# Interface edits in an antibody Fv against a Sulfurovum DUF4911 protein

The target, a DUF4911 domain-containing protein from Sulfurovum: MPLLKEGNTDYLVIEYKGEEYQRFIALMKHLFQTTGIAAYSIYQGRDKERIQVFIQVDRMPLSEAQKRLSMITEKLKSRLPKRWKTLPSTSLPEAYNIVTLPYQKL

The starting Fv: VH: QVQLVQSGAEVKKPGASVKVSCKASGYTFSKYSMHWVRQAPGQGLEWMGYILPELGLLKYNEKFKGKATMTSDTSASTAYMELSSLRSDDTAVYYCARYTRPEGPRTTYWGQGTTVTVSS VL: DIVMTQSPSTLSASVGDRVTITCKASQSVNDNLAWYQQKPGKAPKLLISDATNLKSGVPSRFSGSGSGTEFTLTISSLQPDDFATYFCQQLKNYPLTFGQGTKLEIK

The site comprises target residues Leu31 to Ala39, where a helix runs into a loop, a second helix spanning Lys67 to Lys75, and a patch from Gln56 to Asp58. Structures and binding outcomes are all computed, with no affinity measurement behind them. Numbering is sequential along each chain. Each variant is compared with the template, the best design so far.

## The rim of the site and its two helices

The first variant changes light-chain Leu96, which rests against target Ala38, to Trp. After this edit, the binder is predicted to hold the target far more loosely than the template does. No reliable pose emerges, perhaps because the indole is too large for the space beside the target loop.

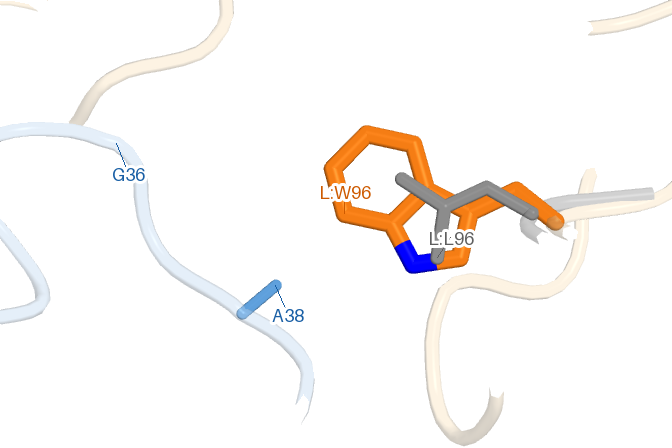
Light-chain Leu96 to Trp, with the old side chain gray, the new one orange, and target Gly36 and Ala38 blue. Only one of the repeated predictions is pictured each time, with dashes for its possible hydrogen bonds; the discussion ignores those that don't recur across predictions.

Heavy-chain Gly56, whose backbone hydrogen-bonds to target Arg68, becomes Tyr. The binder is expected to bind as before, and the template stays. The bond persists and the ring reaches target Met71, but heavy-chain Glu54 and Leu55 lose packing against target Lys75 and Leu31, respectively, which may cancel the gain.

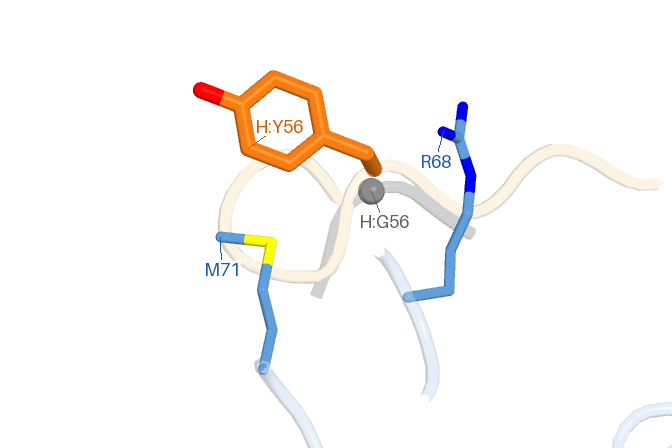
Heavy-chain Gly56 to Tyr, with target Arg68 and Met71.

Light-chain Tyr94 to Asn replaces a residue that hydrogen-bonds to the target's Ala38 backbone and lies against its Ala39. In silico, this should not appreciably alter affinity. Asn keeps only the Ala39 contact, and some heavy-chain packing also disappears, suggesting that the hydrogen bond is dispensable.

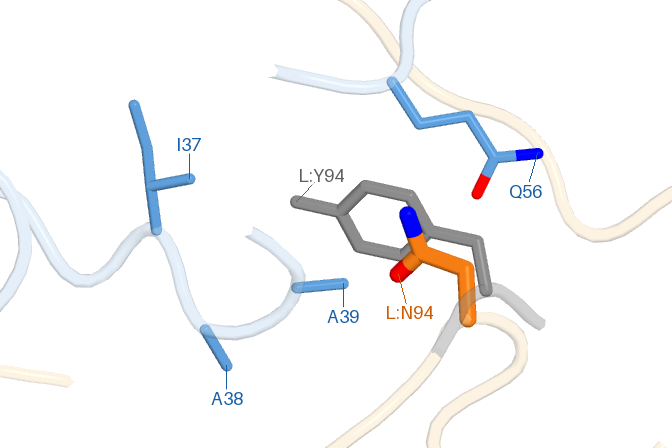
Light-chain Tyr94 to Asn, with target Ala38, Ala39 and Gln56.

Heavy-chain Lys31 to His comes with heavy-chain Tyr32 to Gln. The lysine grazes target Thr34 and Thr35, while the tyrosine leans on Thr34. The modelled binder holds on about as tightly as the template. His remains peripheral, and Gln hydrogen-bonds to the target's Thr34 backbone, possibly an even trade for the lost packing.

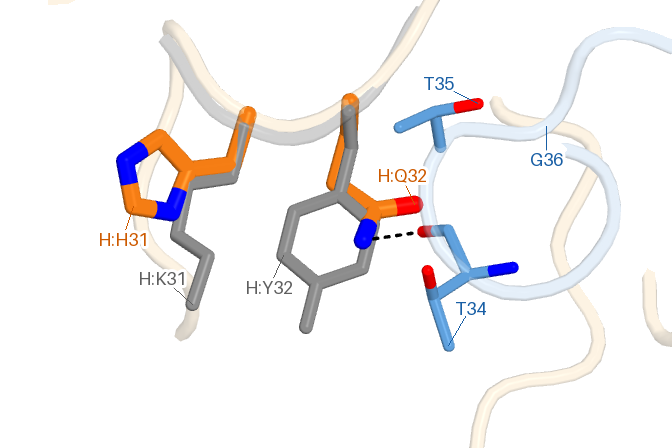
Heavy-chain Lys31 to His and Tyr32 to Gln, with target Thr34, Thr35 and Gly36.

The next variant pairs heavy-chain Leu52 to His with light-chain Asn93 to Phe. The leucine sits against target Thr35 and Ile37, and the asparagine brushes target Ala39. Predicted binding is much looser. The complex cannot be placed with confidence; a polar ring may suit the leucine's nonpolar contacts poorly, but neither edit is isolated.

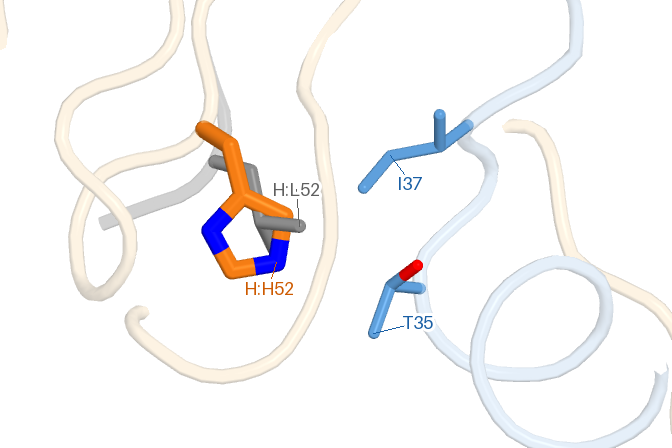
Heavy-chain Leu52 to His, with target Thr35 and Ile37.

Heavy-chain Pro102, in marginal contact with target Thr34, becomes His. By computation, this should leave affinity about level, so the starting design remains the template. His settles against that threonine while heavy-chain Lys59 loses packing with target Asp58, plausibly leaving no net benefit.

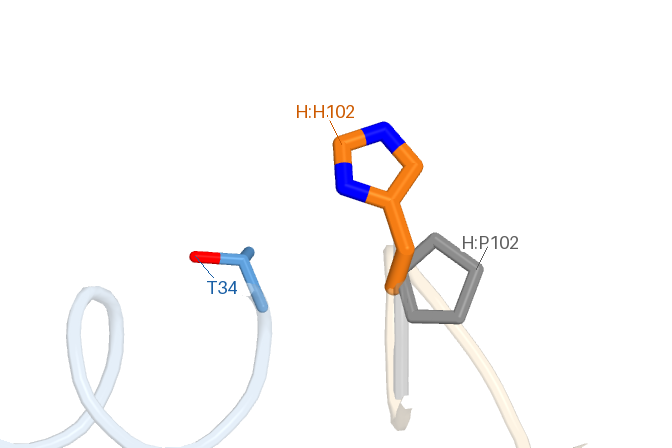
Heavy-chain Pro102 to His, with target Thr34.

## CDR-H2 and the neighbouring loops

Heavy-chain Gly56 to Leu is combined with heavy-chain Glu103 to Pro. The glycine offers only its backbone bond to target Arg68, and the glutamate skims target His30. After these edits, the binder is predicted to hold on more tightly, and both enter the template. Leu keeps the bond and lies across target Lys67, Arg68 and Met71, whereas Pro makes no steady contact. An aliphatic side chain plausibly suits the methionine and the hydrocarbon stems of the basic residues, although this variant alone cannot assign credit.

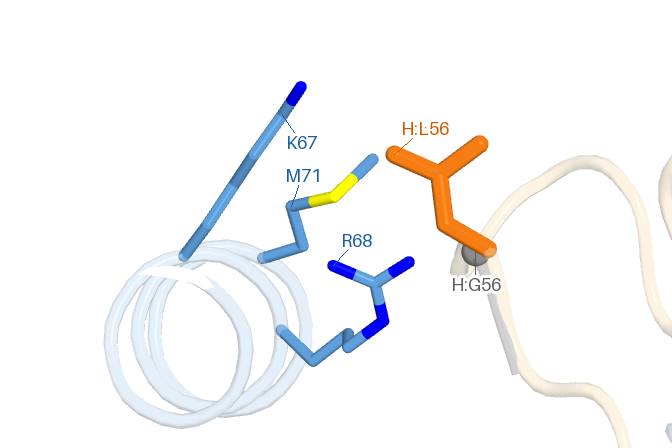
Heavy-chain Gly56 to Leu, with target Lys67, Arg68 and Met71.

Light-chain Leu96, now only just touching target Ala38, becomes Tyr. The binder is expected to bind far more loosely. As with Trp, no dependable pose is found, suggesting that this position has little room for a large ring.

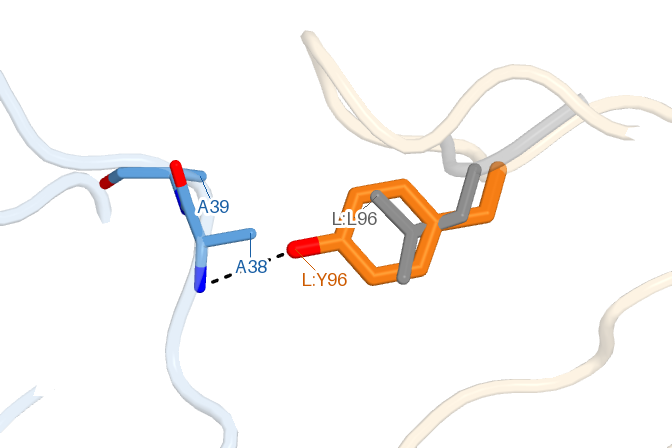
Light-chain Leu96 to Tyr, with target Ala38 and Ala39.

Heavy-chain Leu56 to Gly restores the starting residue where the leucine meets target Lys67, Arg68 and Met71, leaving heavy-chain Pro103 in place. In silico, this should lower affinity sharply. Only the backbone bond survives at this position, and light-chain Tyr94 loses packing against target Ala38. This points to the leucine as the source of the earlier gain, and it stays in the template.

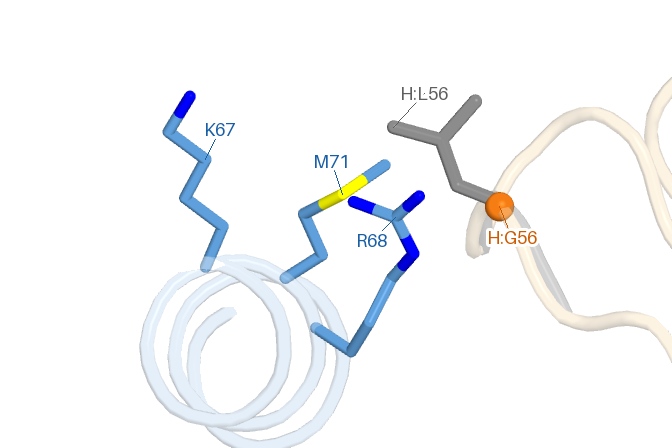
Heavy-chain Leu56 to Gly, with target Lys67, Arg68 and Met71.

Heavy-chain Lys59 to Phe replaces a side chain that runs along target Gln56 and Val57 and forms a salt bridge with target Asp58. The binder's predicted hold is about as tight as the template's, and Lys is kept. Phe contacts all three residues, perhaps compensating for the missing bridge and for packing lost at heavy-chain Leu56, Leu57 and Lys65.

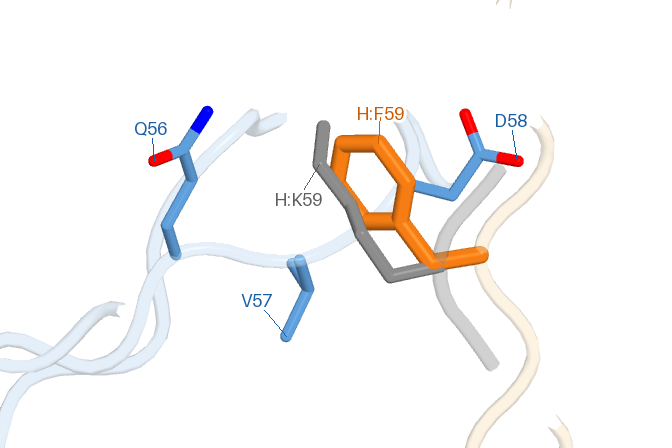
Heavy-chain Lys59 to Phe, with target Gln56, Val57 and Asp58.

Heavy-chain Leu52, against target Thr35 and Ile37, becomes Val. The modelled binder binds much more loosely. Val retains both partners, while heavy-chain Lys31 gains packing with target Thr34 and heavy-chain Leu56 loses it with target Arg68. The shorter, beta-branched residue may shift the loop, but the contacts do not explain so large a drop.

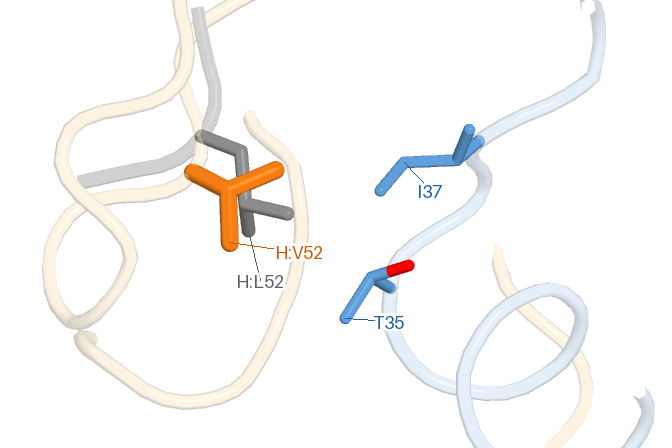
Heavy-chain Leu52 to Val, with target Thr35 and Ile37.

Heavy-chain Leu55, which contacts target Met71, Ile72 and Lys75, becomes Phe. In silico, this should raise affinity, and the edit is carried forward. The ring keeps these partners and also reaches target Leu31, probably filling the hydrophobic space between the two helices more completely.

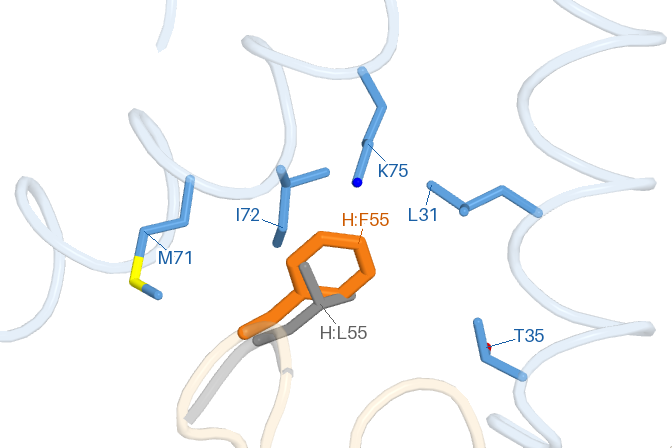
Heavy-chain Leu55 to Phe, with target Leu31, Met71, Ile72 and Lys75.

## Along target Leu31 to Ala39

Heavy-chain Arg101 to Phe changes a residue that rests on target Gln33 and shares a backbone-to-backbone hydrogen bond with it. The binder is predicted to hold on more tightly than the template, which it replaces. The backbone bond remains, but the packing is lost, as is the bond from heavy-chain Thr100 to the target's Thr34 backbone. These contacts leave the improvement unexplained.

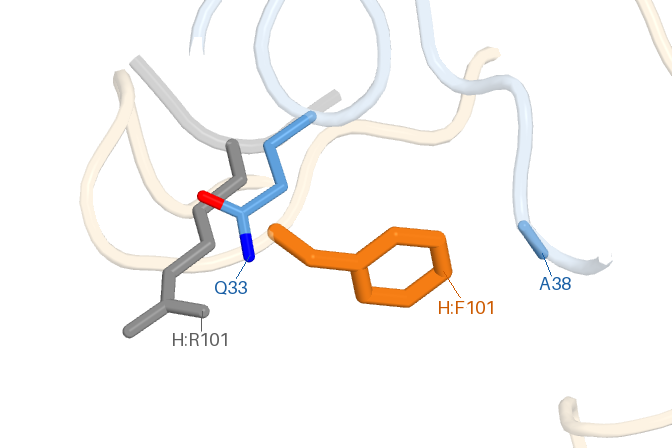
Heavy-chain Arg101 to Phe, with target Gln33 and Ala38.

Heavy-chain Phe55, set among target Leu31, Met71, Ile72 and Lys75, becomes Gln. The binder is expected to bind far more loosely, so Phe stays. No convincing arrangement of the complex results, consistent with a polar amide being a poor match for this largely nonpolar surface.

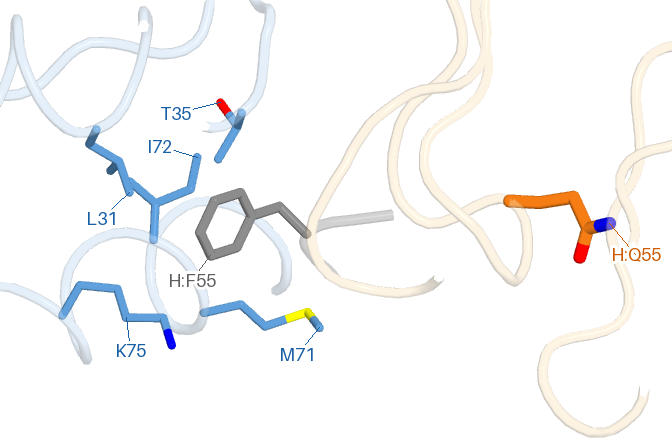
Heavy-chain Phe55 to Gln, overlaid on the template's pose, with target Leu31, Met71, Ile72 and Lys75.

Light-chain Asn93, which brushes target Ala39, becomes Glu. By computation, this should not noticeably alter affinity, and the template is unchanged. Glu makes the same glancing contact, so the position probably contributes little.

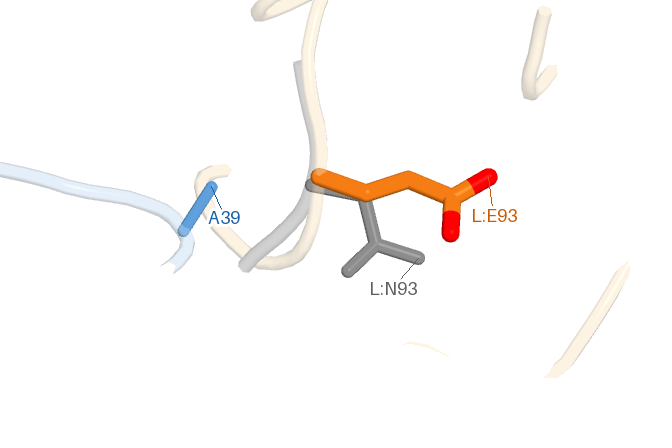
Light-chain Asn93 to Glu, with target Ala39.

## The whole interface

The best design carries four heavy-chain edits: Leu55 to Phe, Gly56 to Leu, Arg101 to Phe and Glu103 to Pro. It has a confidently modelled interface and is predicted to bind far more tightly than the starting Fv.

Its sequence: VH: QVQLVQSGAEVKKPGASVKVSCKASGYTFSKYSMHWVRQAPGQGLEWMGYILPEFLLLKYNEKFKGKATMTSDTSASTAYMELSSLRSDDTAVYYCARYTFPPGPRTTYWGQGTTVTVSS VL: DIVMTQSPSTLSASVGDRVTITCKASQSVNDNLAWYQQKPGKAPKLLISDATNLKSGVPSRFSGSGSGTEFTLTISSLQPDDFATYFCQQLKNYPLTFGQGTKLEIK

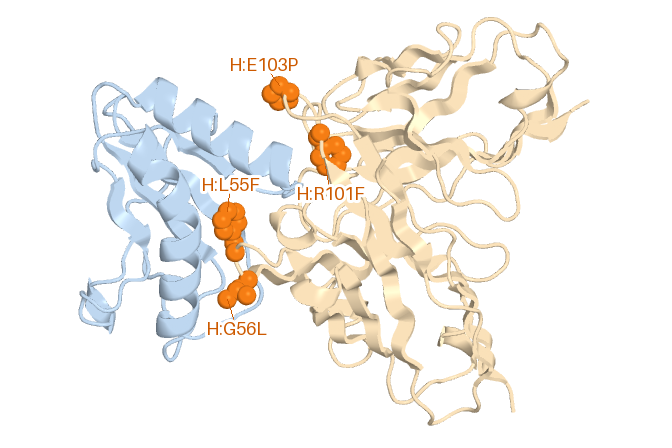
The final complex, with the target pale blue, the binder pale orange and the side chains that differ from the start as orange spheres.

The predictions favor a hydrophobic CDR-H2 against the target's helices: heavy-chain Phe55 between them, Leu56 across the second and Leu52 at the end of the first. Hydrogen bonds from heavy-chain Ser33, His35 and Phe101 engage the target's backbone. Phe is preferred to Arg at heavy-chain position 101 for unclear reasons, while heavy-chain Pro103 shows no benefit of its own. Heavy-chain positions 31, 32, 59 and 102 and light-chain position 94 tolerate the edits tried, without predicted gain.

The predictions disfavor Gln at heavy-chain position 55, Val at 52 and a return to Gly at 56, where Tyr also offers no advantage over Gly. Beside target Ala38, they favor keeping light-chain Leu96 and avoiding bulky aromatic rings.